A binder for this site on the Tat pathway signal sequence domain protein from Alphaproteobacteria faced a mixed chemical problem. Aromatic and aliphatic side chains, spread over helices and loops, lay among glutamates and backbone polar groups, so nonpolar surface had to be covered without depriving its polar neighbours of partners.

Target sequence: MRRRTALIGLALGGAALSMPRLVLAKTPEVYANSNNQLFNEGFDPVGYFTDGATVRGDASIATTYRGAIINFASESNRDTFLADPDTYFPRYGGYCAFAMAHNAIAPTVPEAWTIHTDGRLYLNFSLGVRDEWRKDPDGYIALADPNWPGILDR

The starting design was a 63-residue minibinder: SVEEIFQMIYEKLKAGNLTIDEIMDLMFDGLGLEKHDPNPSEEQQKAAVELFVKVLAAINELQ

The predicted pose of the binder on its target:
Amino acid sequence: MRRRTALIGLALGGAALSMPRLVLAKTPEVYANSNNQLFNEGFDPVGYFTDGATVRGDASIATTYRGAIINFASESNRDTFLADPDTYFPRYGGYCAFAMAHNAIAPTVPEAWTIHTDGRLYLNFSLGVRDEWRKDPDGYIALADPNWPGILDR
Amino acid sequence: SVEEIFQMIYEKLKAGNLTIDEIMDLMFDGLGLEKHDPNPSEEQQKAAVELFVKVLAAINELQ
Repeated sequence: MRRRTALIGLALGGAALSMPRLVLAKTPEVYANSNNQLFNEGFDPVGYFTDGATVRGDASIATTYRGAIINFASESNRDTFLADPDTYFPRYGGYCAFAMAHNAIAPTVPEAWTIHTDGRLYLNFSLGVRDEWRKDPDGYIALADPNWPGILDR
Repeated sequence: SVEEIFQMIYEKLKAGNLTIDEIMDLMFDGLGLEKHDPNPSEEQQKAAVELFVKVLAAINELQ
């Protein structure tokens, strides 16, 4: 069976008075600064795994990942990321894992990080929210997983 | 107070013109908390959690 794709041509010029003034903005699949597209304020996502700390990246050692710019502290860290982005990029597009469990999209800060026992990186809105999330990471992950990535289409 | 900060943010959410970064800025500004403070007080962190939960609930209600 061949599925027919309907091409919807919205060439309704002259009827602008019937259109709402609502601007529908799609949420980016990767959280980044809206002005310069910089992921995680320039902190290296691999650095959490190698150093167990926030590690500032170098803008001259970078890649673009799904519309966001990622800076790395070394070419080795960039190579590591490029070989396995799913492991090293934070879950839920880098949006707050606690908010995702509450079916909402929220920003994160680089210092509010956790590498959970599942081997994955999670970011939170603040240190306080991270500490709350850390009270039951598996529970919040179970609540968040069904929301992602479908929440992006809301 | 957290409730006063929330009501201000709620009115702005109803207007429908906030980005997620602007919401973050409003929350930190209202709490008197620097976004990158390495040692926020326990009281500031608790207030941030309380405010955050209220804001998430409002976003879901209004969306």

All structures and effects on binding described here were computed, and none was measured. Each step made one edit to the reference, the best design up to that point, and only edits that improved on it were carried forward.

## Step 1: Lys35Arg

Lys35Arg gave a predicted loss. This binder loop lysine had formed a salt bridge with target Glu41 and packed against Val109, whereas arginine only grazed them. Since the charge was conserved, the bulkier guanidinium group probably fitted poorly.

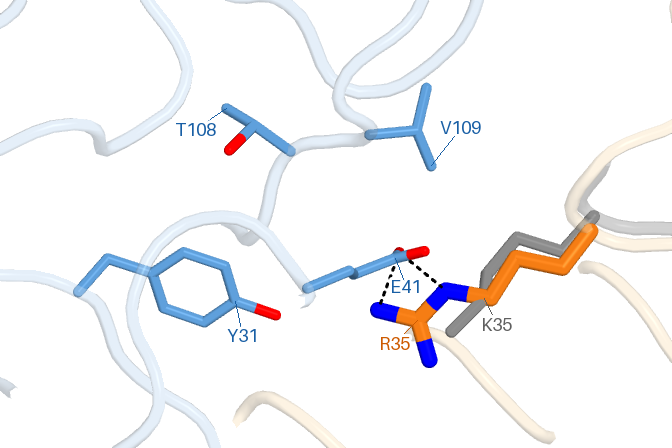
Lys35Arg, with the old side chain in gray, the new one in orange, and target Tyr31, Glu41, Thr108 and Val109 in blue. Dashes in these pictures mark polar contacts in a single prediction; some don't hold up in repeat predictions, and the text doesn't count them.

## Step 2: Asn60Gln

Predicted affinity decreased with Asn60Gln, in the binder's third helix. Both amides hydrogen-bonded to the backbone of target His102, so the contacts did not explain the loss. Holding a longer side chain in place may have cost more entropy.

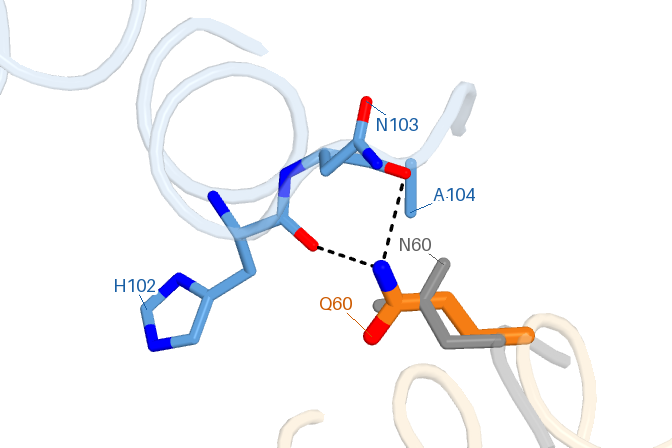
Asn60Gln beside target His102, Asn103 and Ala104.

## Step 3: Asp37Glu

Asp37Glu left predicted affinity about the same and was not kept. Either acid in this binder loop merely brushed target Leu127. Elsewhere, binder Ile20 lost contact with target Tyr95 at no evident cost.

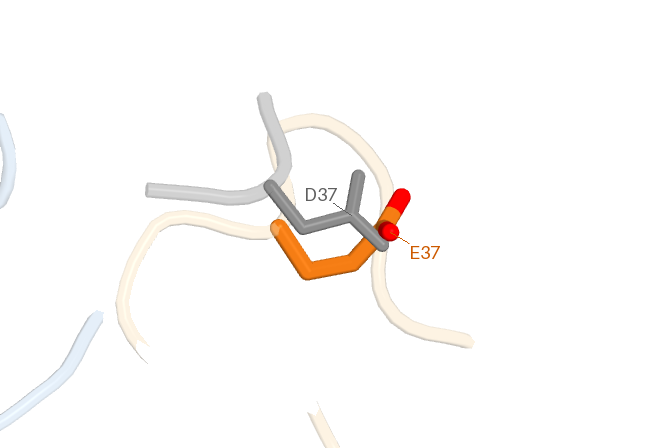
Asp37Glu, with no target residue near enough to be drawn.

## Step 4: Met24Gln

Met24Gln produced a predicted gain and entered the reference. From the binder's second helix, methionine had lain against target Pro107, Thr108, Val109 and Phe125, while glutamine retained only Pro107 and Phe125. Reduced packing did not account for the gain, but an amide may have been better suited to the polar backbone of this target loop.

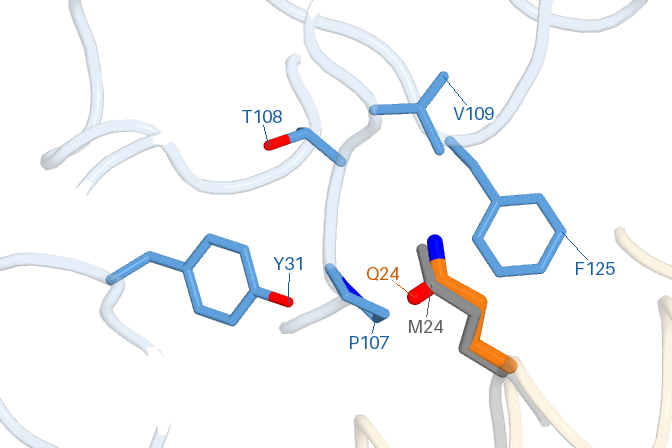
Met24Gln with target Tyr31, Pro107, Thr108, Val109 and Phe125.

## Step 5: Phe52Gln

Phe52Gln caused a large predicted loss. The phenylalanine, on the binder's third helix, had nestled among target Cys96, Phe98, Ala99, Ala106, Phe125 and Val129. Glutamine reached only Phe125 and Val129, probably leaving this hydrophobic pocket underfilled and placing an amide in nonpolar surroundings.

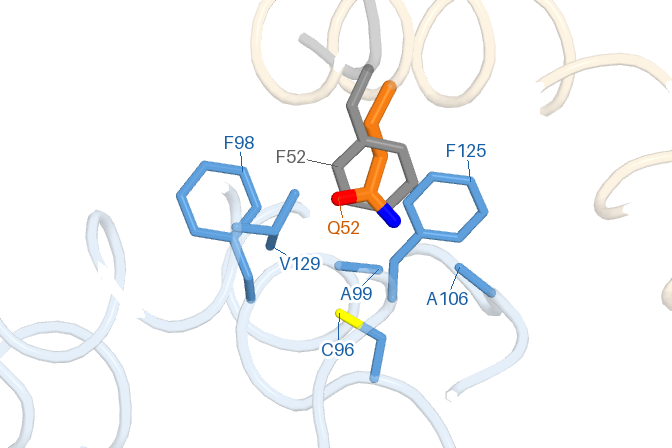
Phe52Gln among target Cys96, Phe98, Ala99, Ala106, Phe125 and Val129.

## Step 6: Phe28Gly

With Phe28Gly, predicted affinity decreased. Removing the ring from the binder's second helix ended its packing against target Phe125, and binder Pro40 also lost contact with target Leu127. A new contact between binder His36 and target Val109 did not compensate. Glycine may also have loosened the helix.

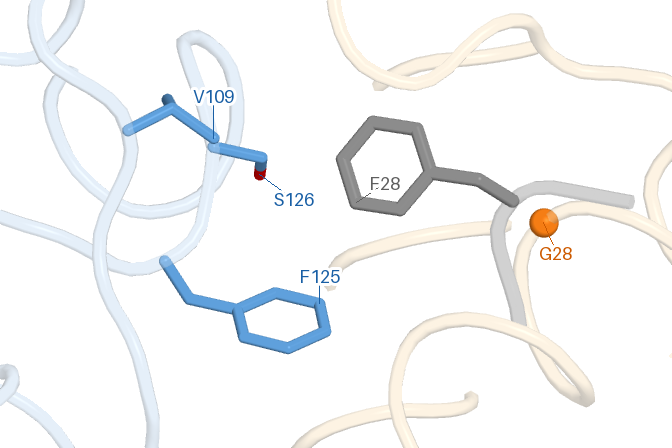
Phe28Gly near target Val109, Phe125 and Ser126.

## Step 7: Ile59Ala

Ile59Ala was essentially neutral in the prediction, and the reference stood. Neither side chain at this position in the binder's third helix touched the target consistently, which suggested that its bulk contributed little. Binder Phe28 gained contact with target Ser126 without apparent benefit.

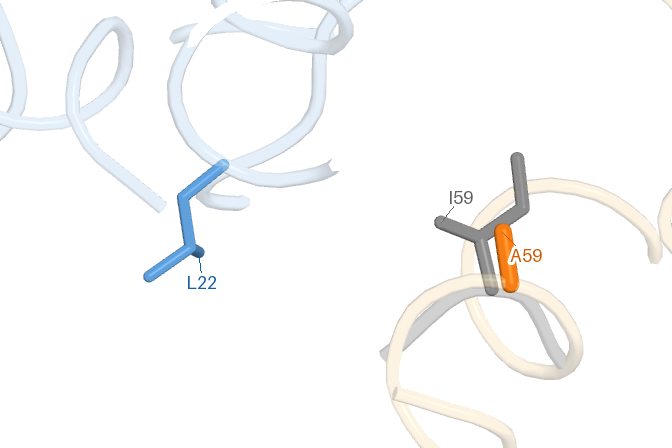
Ile59Ala with target Leu22.

## Step 8: Phe52Tyr

Predicted affinity decreased sharply with Phe52Tyr. The ring kept its target partners except Ala99, and binder Asp21 and Leu56 even gained contacts with the target's Ser34 backbone and Ala104, respectively. These changes hardly explained so large a loss. The pocket probably had little room for a hydroxyl, or could not repay the cost of stripping water from it.

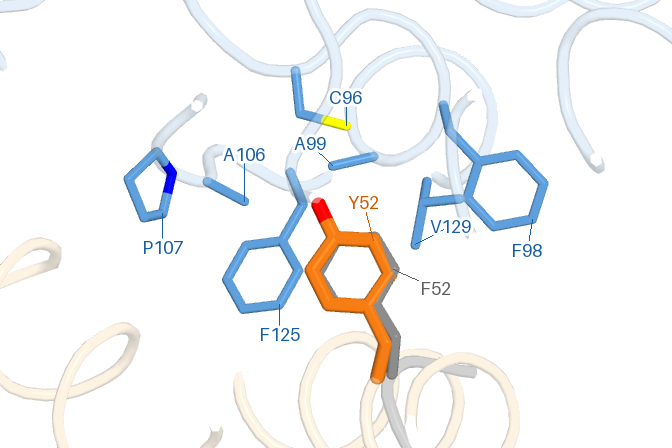
Phe52Tyr among target Cys96, Phe98, Ala99, Ala106, Pro107, Phe125 and Val129.

## Step 9: Leu18His

Leu18His made no appreciable difference to predicted affinity and was set aside. This binder loop position had no lasting target contact before or after, consistent with its tolerance of a more polar residue.

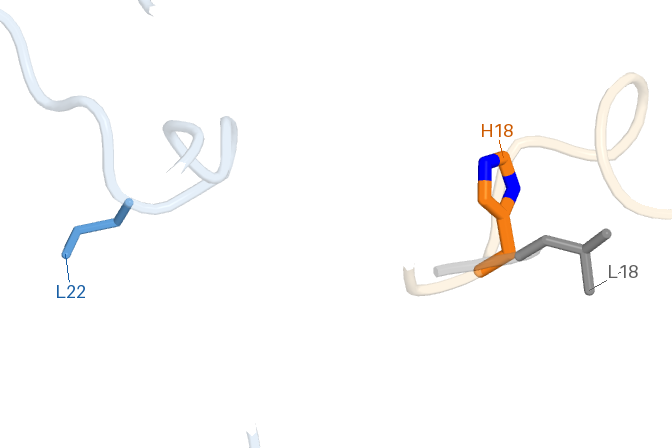
Leu18His with target Leu22.

## Step 10: Ile20Val

A predicted loss followed Ile20Val. In the reference, this isoleucine on the binder's second helix spanned target Tyr31, Tyr95, Ile105, Ala106 and Pro107. Valine, one carbon smaller, retained only Ile105 and Pro107, apparently being too short to reach the tyrosines.

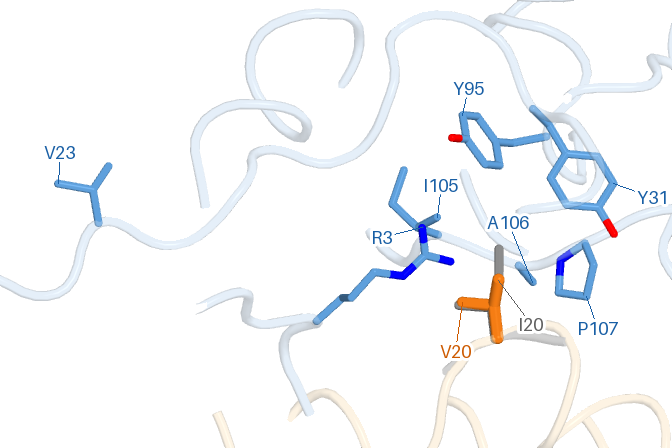
Ile20Val with target residues including Tyr31, Tyr95, Ile105, Ala106 and Pro107.

## Step 11: Ile23Phe

Ile23Phe increased predicted affinity and was carried forward. Isoleucine had made no stable target contact from this position on the binder's second helix, whereas phenylalanine reached target Pro107. Nearby, binder Asp21 exchanged its hydrogen bond to target Tyr31 for bonds to the side chain and backbone of Ser34. Binder Ile20 and Gln24 lost their packing against target Ile105 and Phe125, respectively. The gain could have reflected this local rearrangement, or the removal of a β-branched residue from a helix, and could not be assigned to the ring contact alone.

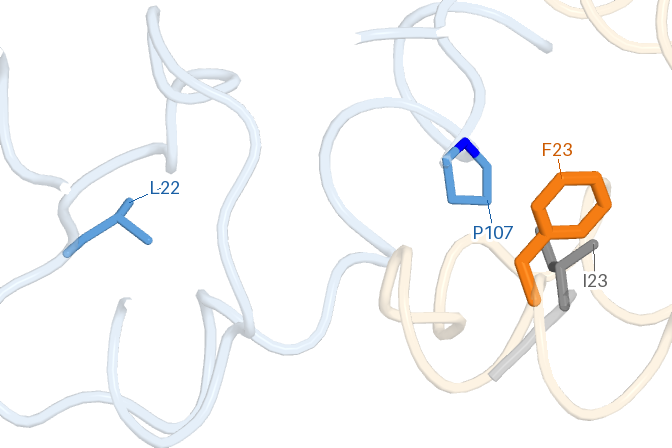
Ile23Phe with target Leu22 and Pro107.

## Step 12: Pro40Arg

Pro40Arg led to a large predicted loss. The binder's loop proline had rested against target Leu127, but arginine only skimmed Ser126. Although some packing was gained elsewhere, binder Phe52 lost target Ala99, and binder Gln24 lost a hydrogen bond that it had by then formed to the backbone of target Thr108. Proline's rigidity may have helped to position the flanking helices.

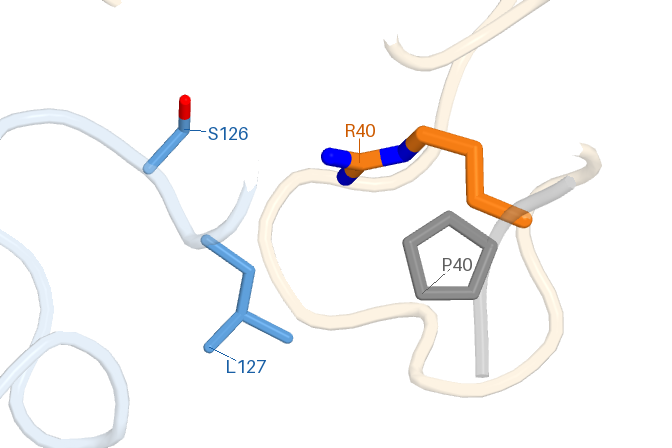
Pro40Arg beside target Ser126 and Leu127.

## Step 13: Gln45Asn

Gln45Asn brought a predicted gain, and this design became the reference. On the binder's third helix, asparagine preserved glutamine's packing against target Gly128 and added a hydrogen bond to its backbone. Binder Phe28 also picked up target Ser126. Glycine leaves the main chain accessible, and the shorter amide seemed better placed to use it.

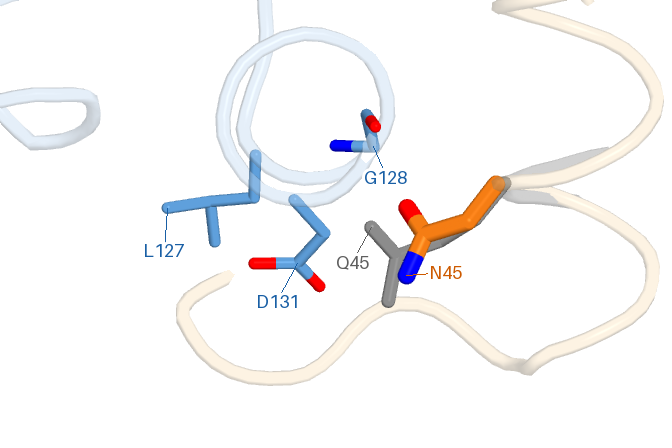
Gln45Asn near target Leu127, Gly128 and Asp131.

## Step 14: Gln24His

Gln24His decreased predicted affinity. Histidine packed against target Thr108 and Phe125 as well as Pro107, but lacked glutamine's hydrogen bond to the Thr108 backbone. The salt bridge from binder Lys35 to target Glu41 also disappeared, as did the contact of binder Phe28 with target Val109. As with methionine, broader packing appeared to be worth less here than a well-placed amide.

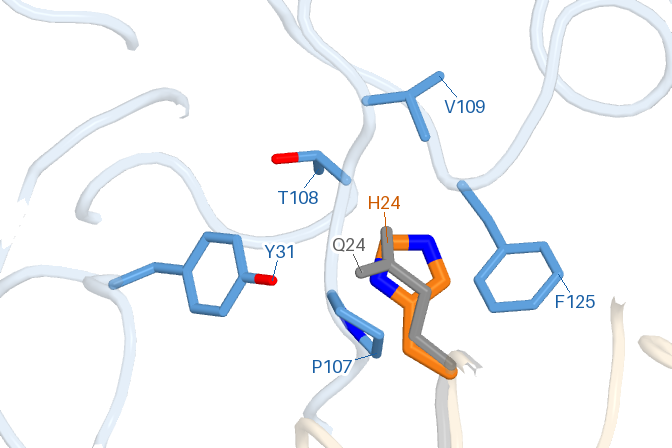
Gln24His with target Tyr31, Pro107, Thr108, Val109 and Phe125.

## Step 15: Val49Asp

The predicted loss from Val49Asp was large. Valine, on the binder's third helix, had packed against target Gly128, Val129 and Glu132. Aspartate kept Gly128 and hydrogen-bonded to the Val129 backbone, but put its negative charge close to Glu132, while binder Asn45 lost its bond to target Gly128. Repulsion and partial burial of the carboxylate probably outweighed the new contacts, which included a hydrogen bond from binder Gln63 to target Arg154.

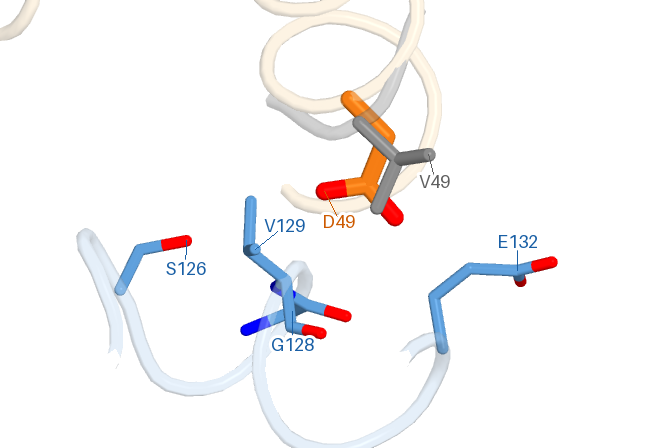
Val49Asp beside target Ser126, Gly128, Val129 and Glu132.

## Step 16: Phe23Leu

Predicted affinity was little changed by Phe23Leu, so phenylalanine stayed. Leucine gave up the contact with target Pro107, while binder Gln63 gained a hydrogen bond to target Arg154. Either these changes offset each other, or the earlier gain at this position owed more to replacing isoleucine than to adding a ring.

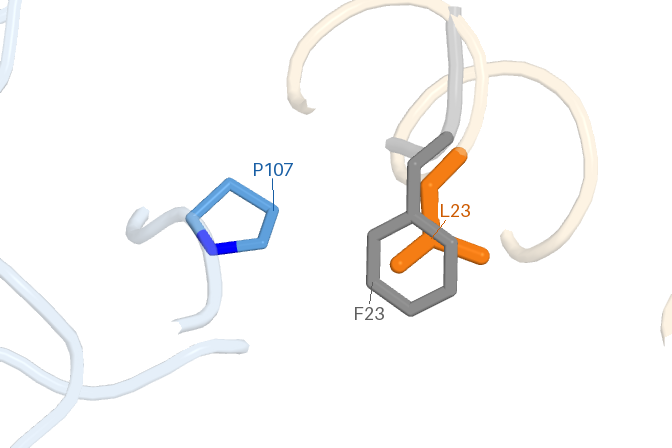
Phe23Leu with target Pro107.

## The resulting design

The best design carried Ile23Phe/Met24Gln/Gln45Asn. It showed a large predicted gain over the start, and its interface was modelled with confidence.

Final sequence: SVEEIFQMIYEKLKAGNLTIDEFQDLMFDGLGLEKHDPNPSEEQNKAAVELFVKVLAAINELQ

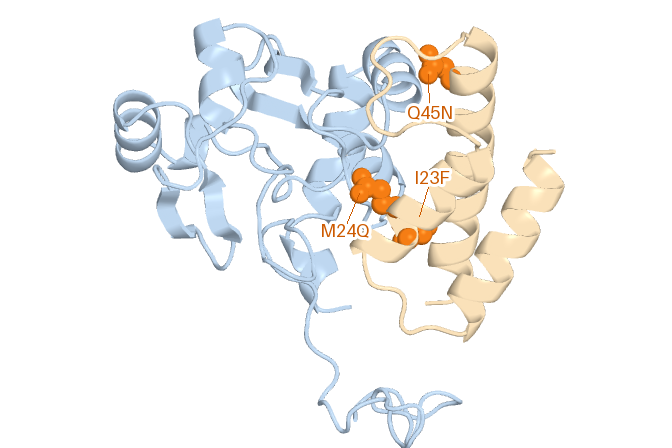
The whole final complex, with the target in pale blue, the binder in pale orange and the side chains changed by Ile23Phe/Met24Gln/Gln45Asn as orange spheres.

## What the predictions favored

The predictions favored a closely fitted nonpolar centre: phenylalanine at binder position 52 in the pocket lined by target Phe98, Phe125 and Val129, with a nonpolar residue such as valine at position 49. Around it, they favored the reach of binder Ile20 toward target Tyr31 and Tyr95, the ring of binder Phe28 against target Phe125, and binder Pro40 against target Leu127. Binder Met27, Val53 and Leu56 also contributed packing but were never varied.

Among the binder's polar contacts, length and shape mattered. Gln24, Asn45 and Asn60 were preferred for the backbones of target Thr108, Gly128 and His102, respectively, and binder Lys35 for the salt bridge to target Glu41. Binder position 23 did about equally well with phenylalanine or leucine, and positions 18, 37 and 59 tolerated the edits tried. The predictions weighed most heavily against a polar group at position 52, an acid at position 49 beside target Glu132, and arginine in place of the loop proline at position 40.